Computational notebook: antibody Fv edits against a putative PIN-family toxin component from Sutterella

The only tryptophan in this target closes a run of aromatic residues, with a lysine directly after it. Around that corner lie a small loop of glycine, leucine and serine and the greasy face of a helix, so a binder here meets flat rings, exposed backbone and a positive charge within one site. The target is a putative toxin-antitoxin system toxin component of the PIN family, from Sutterella. The binder is an antibody Fv, a heavy-chain and a light-chain variable domain. All structures here were modelled, and every shift in binding was a prediction, not a measurement.

Target sequence: MISPRLHAAAAELASRTIPGEGFQTPHIVLDTHIVMECFFWKDGKAMPLKAAIESGRIRLAASRDAFLELAGVLSRPQFGLSEEAVEAILRHTAQFSDFASPELLESAAEGISVRCRDPEDQKFLTLAGAAKARALVTRDRLLFKATKKMRRAGIEPASPESLPEILPDLFGG

Starting binder, heavy-chain then light-chain: VH: EVQLQQSGVELVRAGSSVKMSCKASGYTFTNYLWNWVKQRPGQGLEWIGYNLLGFSVTTYNEKFKGKTTLTVDKSSNTAYMQLRSLTSEDSAVYFCARYVVNEEGVLTNYWGQGTTLTVSS VL: DIQMTQIPSSLSASLGDRVSISCRASQDIEDTLNWYQQKPDGTIKLLIYFASDLASGVPSRFSGSGSGTDYSLTISNLEQEDIATYFCQQLVRHPLTFGGGTKLEIK

Backbone model:
Amino acid sequence: MISPRLHAAAAELASRTIPGEGFQTPHIVLDTHIVMECFFWKDGKAMPLKAAIESGRIRLAASRDAFLELAGVLSRPQFGLSEEAVEAILRHTAQFSDFASPELLESAAEGISVRCRDPEDQKFLTLAGAAKARALVTRDRLLFKATKKMRRAGIEPASPESLPEILPDLFGG
Amino acid sequence: EVQLQQSGVELVRAGSSVKMSCKASGYTFTNYLWNWVKQRPGQGLEWIGYNLLGFSVTTYNEKFKGKTTLTVDKSSNTAYMQLRSLTSEDSAVYFCARYVVNEEGVLTNYWGQGTTLTVSS
Amino acid sequence: DIQMTQIPSSLSASLGDRVSISCRASQDIEDTLNWYQQKPDGTIKLLIYFASDLASGVPSRFSGSGSGTDYSLTISNLEQEDIATYFCQQLVRHPLTFGGGTKLEIK
Repeated sequence: MISPRLHAAAAELASRTIPGEGFQTPHIVLDTHIVMECFFWKDGKAMPLKAAIESGRIRLAASRDAFLELAGVLSRPQFGLSEEAVEAILRHTAQFSDFASPELLESAAEGISVRCRDPEDQKFLTLAGAAKARALVTRDRLLFKATKKMRRAGIEPASPESLPEILPDLFGG
Repeated sequence: EVQLQQSGVELVRAGSSVKMSCKASGYTFTNYLWNWVKQRPGQGLEWIGYNLLGFSVTTYNEKFKGKTTLTVDKSSNTAYMQLRSLTSEDSAVYFCARYVVNEEGVLTNYWGQGTTLTVSS
Repeated sequence: DIQMTQIPSSLSASLGDRVSISCRASQDIEDTLNWYQQKPDGTIKLLIYFASDLASGVPSRFSGSGSGTDYSLTISNLEQEDIATYFCQQLVRHPLTFGGGTKLEIK
């Protein structure tokens, strides 16, 4: 449950979509926790990934629903963040993101055969398919159980630590 | 392990301003909330506000808006608090504190040793 | 603003005692409450976060409990090093207010 201000901010950021052909630069999808590892709290394990994103070598594929989830997690009271602070993190993340249109996401959702147990995580699989993302970066063990189906769809599941080994071309190797 | 080193004791005249510092060591630059807290003699703790490092966001307790300015110098890993139009009510110990939540949701705090400010008339 | 009320304001106890300190919020803070210890030399550290979770390196004789508006910090088997002032803080709404503190002394 997020404030109207944050809901409006996520909608505004997600309104500037690109078509499927526009996903030309290597794109990856981060689940919400990986976004937080990269941009909210310090985690040395995610620093190479953060550097690759901030340099422009890798772009994030994003959606309105992914940004709404990010806003909700950042709004948890234990983080002590004001609405202004949460919005700033959303806008920072959006700088590195290209948003898939609702039409593209709906088409990808109908075509995707990979389903995860957690329906809240399904949006990241759909987004990865829509953007033809090189990887879906996560630490969720249930997503890794679908590795074979994800690979058939062209989506490589990875952790922040494994991604440079799996896709070294994204890291200058 | 993060350590926060605050500037030394300040003795200043009423009506003037003062700027105190809080220098962080032991990290790279992804720390998040740098809080400032006031403690008057024999009184409890009062939250002043924080900087959200890396995002150019400063959030103040409304009570301290206009009295304080909170800034961060990224290159020196130093946070600053400026107090203006000083009165005897500003005589206090001022703490900086960094509030951090790791990827596992565990809250960790790091506190400076405090800066004592005495405002003389 | 959420008002945080600590009771008692001061407390005298003997070594080995079990003591409890109360913190009441003016509205539901959803367990989003920290406890801090301020030693006589002025240094401050976190003891408890999320009402009941023990911070790293804090002895297990410290514990937190409560829900809604009513919370407590309990120290079992009181030791000399526990002489301090204890503060609660809510983090659910800005401003992030503290309780008034409880000064603990050993008789």

Numbering runs sequentially along each chain. The starting binder was the first template; a mutant replaced it only if predicted to bind better.

1. The first edit was heavy-chain Glu103Pro, in CDR-H3. Glu103 packed on target Trp41 and formed a salt bridge with target Arg139, though it also sat near the like charges of target Glu37 and Asp43. With Glu103Pro, the binder was expected to bind less tightly, and the template stayed. The model gave no reliable placement for Pro103. Proline has no charge to pair with Arg139, which may account for the loss.

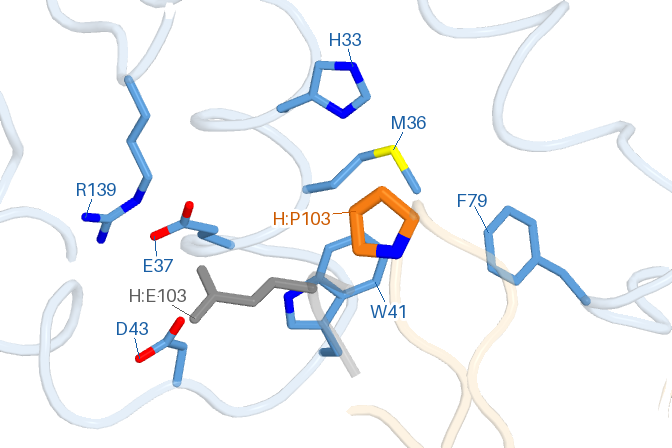
Close-up of heavy-chain Glu103Pro laid onto the earlier design's pose, with the old side chain gray, the new one orange and target residues including Trp41 and Arg139 blue. Here and below, any dashes link polar atoms that lie close in one sampled model; the description keeps to bonds found in a majority of the models.

2. This mutant combined heavy-chain Leu33Gly/Glu103Phe with light-chain Phe50Glu. Leu33, in CDR-H1, packed on target Leu81; Glu103 had the contacts described above; light-chain Phe50, in CDR-L2, packed on target Gln78. Introduced into the template, the three edits were predicted to produce a large loss in binding to the target. The template was kept. None of the new residues could be placed with confidence. Glycine gives up leucine's greasy side chain, a plausible contribution, but the three effects could not be separated.

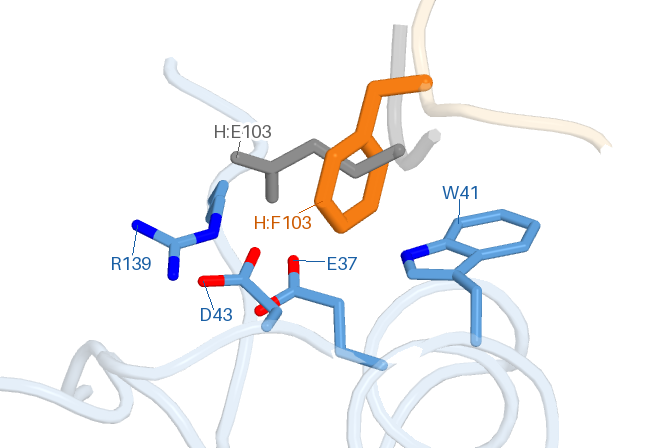
Close-up of heavy-chain Glu103Phe laid onto the earlier design's pose, with target residues Glu37, Trp41, Asp43 and Arg139.

3. Next came heavy-chain Tyr32Leu, in CDR-H1. Tyr32 packed on target Phe39, Phe40 and Trp41, and its side chain hydrogen-bonded to the backbone of Phe40, Trp41 and Lys42. The predicted binding outcome for Tyr32Leu, with the template as the point of comparison, was a loss, so the edit was dropped. Leu32 had no dependable modelled position. Leucine has neither an aromatic ring nor a hydroxyl, so it probably could not replace tyrosine's mixed role.

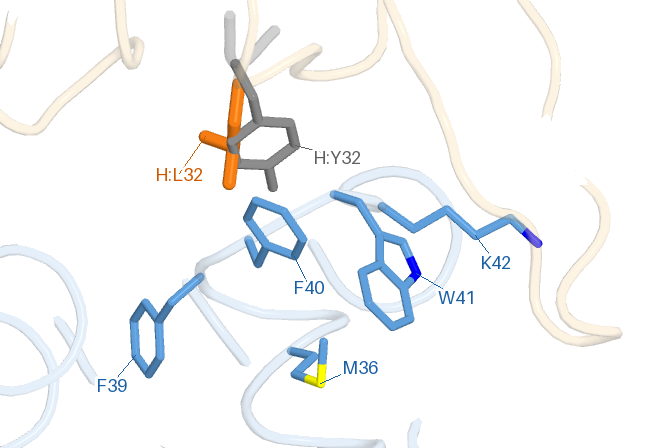
Close-up of heavy-chain Tyr32Leu, with target residues Phe39, Phe40, Trp41 and Lys42 among those drawn.

4. Heavy-chain Tyr50Phe removed a single hydroxyl in CDR-H2. The side chain of Tyr50 hydrogen-bonded to the backbone of target Gly80 and Ser82. LOG variant=Tyr50Phe outcome: binder predicted looser than the template, which remained in place. Phe50 packed on target Ala85 instead. Elsewhere, heavy-chain Val101 gained contact with target Phe40, while Tyr32 lost its packing on Trp41 and its bond to the Phe40 backbone. The likeliest reason is the missing hydroxyl: phenylalanine cannot make the hydrogen bonds to the loop.

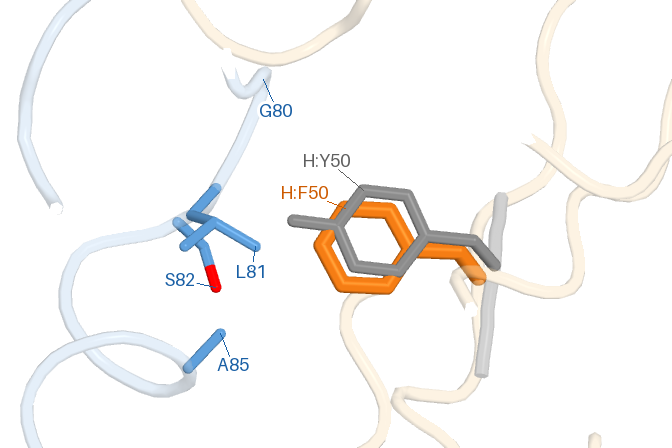
Close-up of heavy-chain Tyr50Phe, with target residues Gly80, Leu81, Ser82 and Ala85.

5. Heavy-chain Phe55Tyr did the reverse, adding a hydroxyl in CDR-H2. Phe55 packed on target Ala88, Ile89 and His92, along the helix. For the Phe55Tyr mutant, the interface with the target was predicted to bind much better, and this mutant became the template. Tyr55 kept all three packing contacts and added a side-chain hydrogen bond to the backbone of target Phe39. Heavy-chain Leu33 also reached Gly80, although Tyr32 lost contacts with Phe39 and Phe40. The new hydrogen bond, gained without giving up the greasy packing, probably explains much of the improvement.

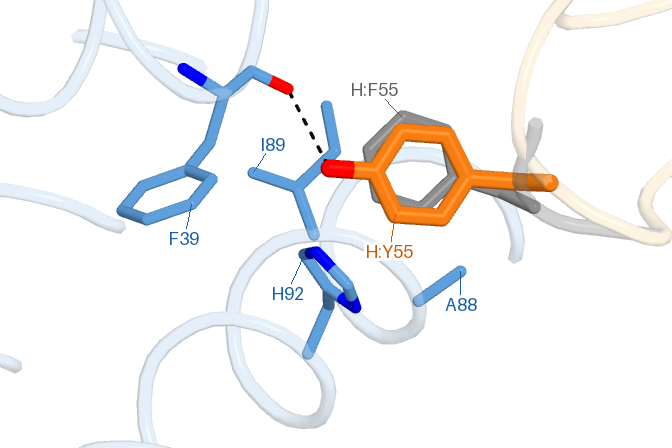
Close-up of heavy-chain Phe55Tyr, with target residues Phe39, Ala88, Ile89 and His92.

6. Three edits went into the new template: heavy-chain Tyr50Phe/Tyr55Phe and light-chain Leu91Tyr. Tyr50 still bonded to the backbone of Gly80 and Ser82, and Tyr55 to that of Phe39. Light-chain Leu91, in CDR-L3, only grazed target Pro77, Gln78 and Gly80. Carrying this set, the binder was predicted to attach to the target less firmly; the template held. Phe50 packed on Leu81 and Ala85, Phe55 kept its helix contacts, and Tyr91 packed on Pro77 and Gln78. Both heavy-chain hydroxyls and their hydrogen bonds were gone, a loss that the extra light-chain packing apparently did not repay.

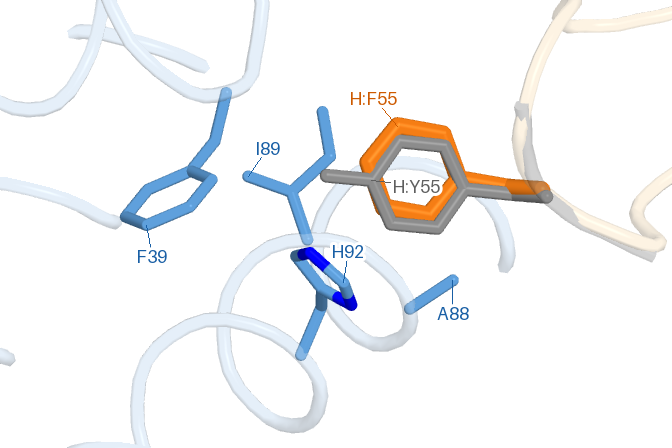
Close-up of heavy-chain Tyr55Phe, with target residues Phe39, Ala88, Ile89 and His92.

7. The next mutant carried heavy-chain Thr28Glu/Thr58Tyr/Thr59Phe. Thr28, in CDR-H1, lay at the edge of target Lys42, and Thr58, in CDR-H2, at the edge of target Glu84. Thr59 packed on target Ser82 and hydrogen-bonded to it. With these edits, the binder was expected to bind far less tightly, and the template was retained. No new side chain had a trustworthy pose. Phenylalanine cannot form Thr59's hydrogen bond, one possible cause among three simultaneous changes.

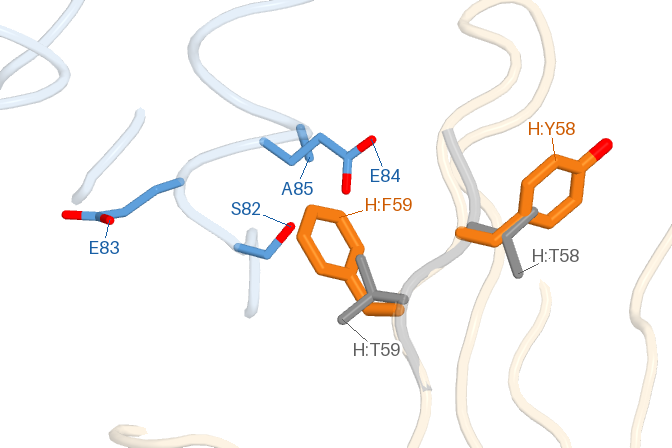
Close-up of heavy-chain Thr59Phe and Thr58Tyr laid onto the earlier design's pose, with target residues Ser82, Glu83, Glu84 and Ala85.

8. Heavy-chain Asn31Leu was tried alone in CDR-H1, where Asn31 packed on target Phe40. Introduced into the template, Asn31Leu was predicted to produce a loss in binding to the target, so it was not carried forward. Leu31 held no lasting contact with the target. Tyr32 regained packing on Phe40, while Glu103 moved near the like charge of Glu37. The loss of residue 31's own contact fits the result, though the cause remains uncertain.

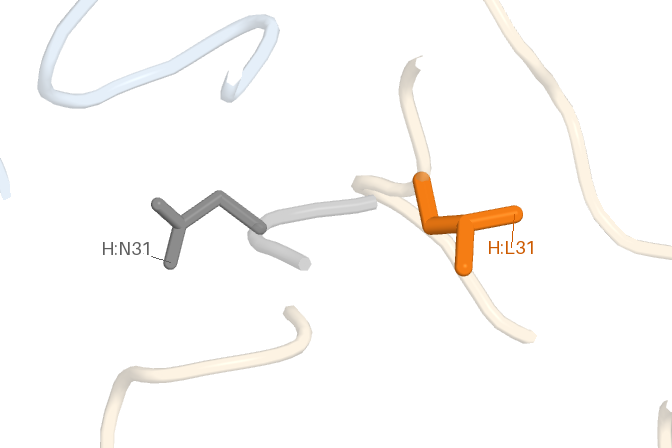
Close-up of heavy-chain Asn31Leu with the old binder laid onto the new pose, no target residue being near enough to draw.

9. Heavy-chain Leu33Ile exchanged one greasy side chain for another of equal size. Leu33 packed on target Gly80 and Leu81. The predicted binding outcome for Leu33Ile, with the template as the point of comparison, was a large loss; the template was unchanged. Ile33 had no confident placement, so the contacts do not explain the drop. Isoleucine branches closer to the backbone, and that difference in shape may matter here.

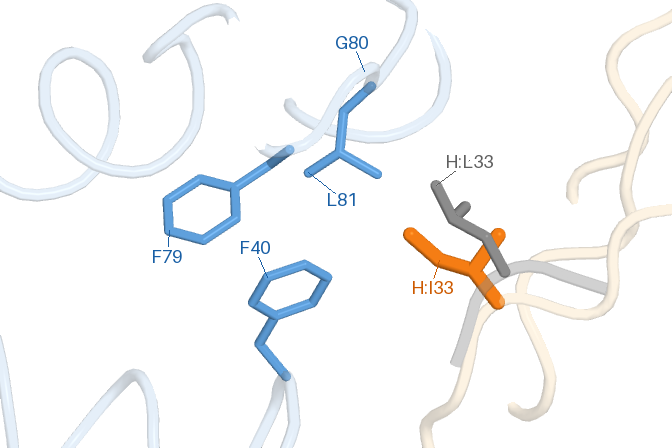
Close-up of heavy-chain Leu33Ile, with target residues Phe40, Phe79, Gly80 and Leu81.

10. Heavy-chain Asn31Leu returned alongside Val57Ile and Leu107Glu. Asn31 packed on Phe40, Val57 in CDR-H2 on target Glu84 and Ala85, and Leu107 in CDR-H3 on target Gln78 and Phe79. LOG variant=Asn31Leu/Val57Ile/Leu107Glu outcome: binder predicted much looser than the template, which stayed. Leu31 now packed on Phe39 and Phe40, and Ile57 added Ala88, but Glu107 kept no steady contact. A charged side chain suits a greasy contact poorly, a possible reason, though the edits were not separated.

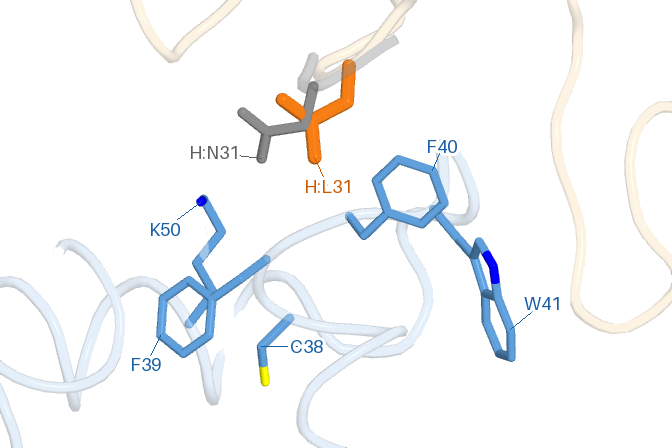
Close-up of heavy-chain Asn31Leu, with target residues Phe39, Phe40 and Trp41 among those drawn.

11. This mutant held heavy-chain Leu52Ile/Tyr55His/Glu103Leu. Leu52, in CDR-H2, packed on target Ala85 and Ile89; Tyr55 had its helix packing and its bond to the Phe39 backbone; Glu103 now only skimmed target Asp43 and Lys45. For this mutant, the interface with the target was predicted to bind much worse, and the edits were discarded. None of the three replacements was placed reliably. Histidine is smaller and more polar than tyrosine, so weaker packing is plausible, but the fault cannot be assigned.

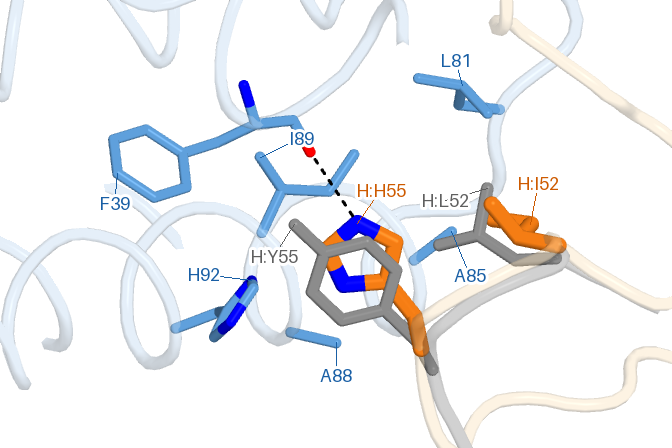
Close-up of heavy-chain Tyr55His and Leu52Ile, with target residues Phe39, Ala85, Ala88 and Ile89 among those drawn.

12. Heavy-chain Tyr50Ala cut the CDR-H2 side chain back to a methyl group. Tyr50 was still bonded to the Gly80 and Ser82 backbone. Carrying Tyr50Ala, the binder was predicted to attach to the target far less firmly, and the template stood. Ala50 made no steady contact. The backbone of Val101 gained a hydrogen bond to Trp41, but its packing there was lost. Alanine lacks both the ring and the hydroxyl, which probably explains the large drop.

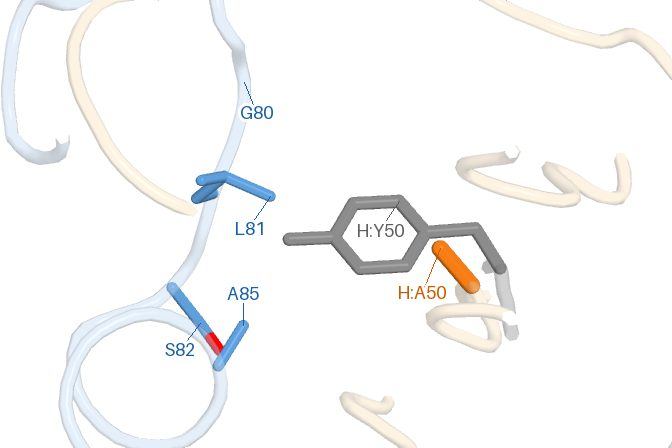
Close-up of heavy-chain Tyr50Ala, with target residues Gly80, Leu81, Ser82 and Ala85.

13. Light-chain Val92Ile enlarged a CDR-L3 side chain that packed on target Pro77. With Val92Ile, the binder was expected to bind about as tightly as before, so the template was not replaced. Ile92 still packed on Pro77 and touched nothing new. Heavy-chain Leu33 lost Gly80, and Thr59 lost its packing on Ser82. The added carbon seems to have brought little because it reached no further target residue.

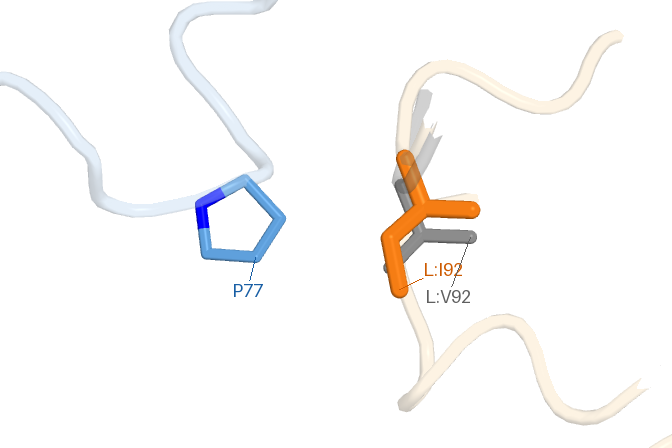
Close-up of light-chain Val92Ile, with target residue Pro77.

14. Heavy-chain Asn31Asp was joined by light-chain Thr32Leu/His94Phe. Asn31 packed on Phe40, light-chain Thr32 in CDR-L1 on Pro77, and His94 in CDR-L3 on Leu81 and Ser82, with a side-chain hydrogen bond to the Gly80 backbone. Introduced into the template, the set was predicted to produce a gain in binding to the target, and it was carried forward. Asp31 packed on Lys42 and formed a salt bridge with it. Leu32 covered Pro77 and Gln78; Phe94 kept Leu81 and Ser82 but lost the hydrogen bond. Opposite charges at Lys42 offer a likely contribution, but no single edit can claim the gain.

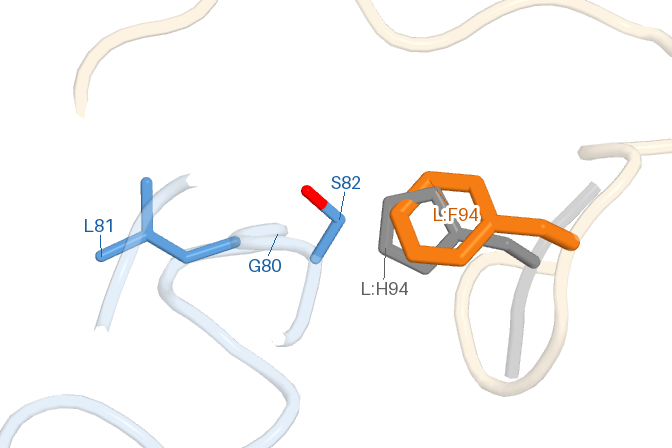
Close-up of light-chain His94Phe, with target residues Gly80, Leu81 and Ser82.

15. The mutant here was heavy-chain Leu52Gln/Glu103Phe with light-chain Leu32Gly. Leu52 packed on Ala85 and Ile89, and light-chain Leu32 on Pro77 and Gln78. Glu103 now packed on target His33 and Trp41 and hydrogen-bonded to His33, despite lying near Glu37. The predicted binding outcome for this set, with the template as the point of comparison, was a large loss, and the template was kept. No replacement had a dependable pose. Glycine and glutamine both reduce greasy packing, a reasonable but unseparated explanation.

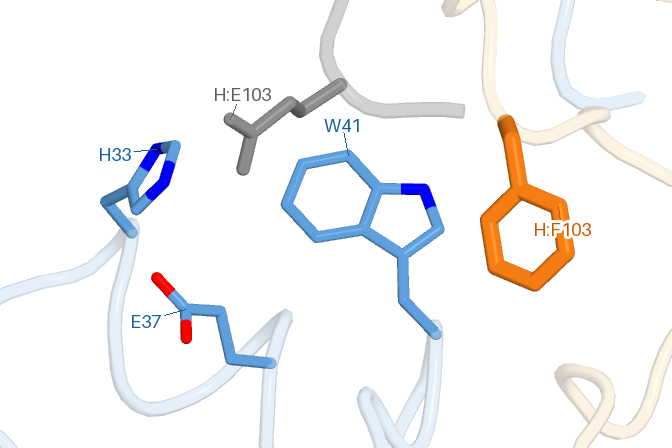
Close-up of heavy-chain Glu103Phe laid onto the earlier design's pose, with target residues His33, Glu37 and Trp41.

The overall best was therefore the mutant from paragraph 14, carrying heavy-chain Asn31Asp/Phe55Tyr and light-chain Thr32Leu/His94Phe. It was predicted to bind far better than the starting binder.

Final binder, heavy-chain then light-chain: VH: EVQLQQSGVELVRAGSSVKMSCKASGYTFTDYLWNWVKQRPGQGLEWIGYNLLGYSVTTYNEKFKGKTTLTVDKSSNTAYMQLRSLTSEDSAVYFCARYVVNEEGVLTNYWGQGTTLTVSS VL: DIQMTQIPSSLSASLGDRVSISCRASQDIEDLLNWYQQKPDGTIKLLIYFASDLASGVPSRFSGSGSGTDYSLTISNLEQEDIATYFCQQLVRFPLTFGGGTKLEIK

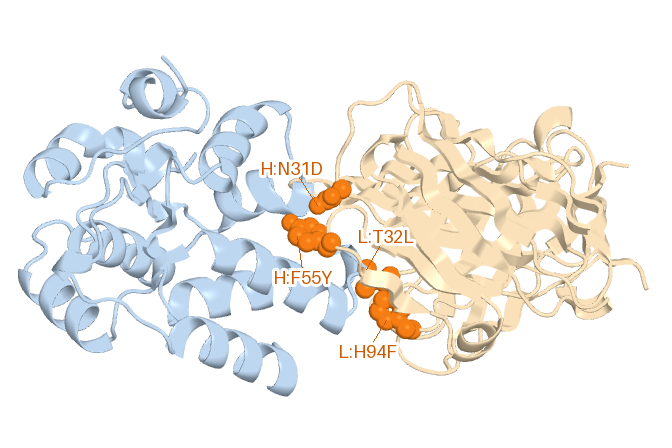
The whole final complex, with the target pale blue, the binder pale orange and the side chains that differ from the start shown as orange spheres.

What this target wants from a binder, as far as the predictions show, is aromatic rings that also carry a hydroxyl. Heavy-chain position 55 favors tyrosine, which packs on Ala88, Ile89 and His92 while bonding to the Phe39 backbone. Position 50 also favors tyrosine, for the Gly80 and Ser82 backbone: phenylalanine was predicted worse and alanine far worse. Tyrosine at position 32 was preferred to leucine in the starting binder, although its contacts later thinned.

Position 33 favors leucine against Gly80 and Leu81, and even isoleucine was predicted to cost a great deal. At position 31, leucine was unfavorable alone; aspartate, facing Lys42, looks promising but was tested only in company. Glutamate at 103 is best kept, since proline lost alone and phenylalanine and leucine appeared only in losing sets, yet nearby Glu37 makes it an imperfect fit. Leucine at 52 and threonine at 59 also merit keeping, with less certainty, because their replacements were never tested singly.

On the light-chain, greasy side chains at 32 and 94 suit Pro77, Gln78, Leu81 and Ser82, though their separate worth is unknown. Position 92 tolerates valine or isoleucine. The predictions advise against stripping hydroxyls that reach exposed backbone, trimming side chains that fill the greasy patches, or assuming that similar size means similar fit.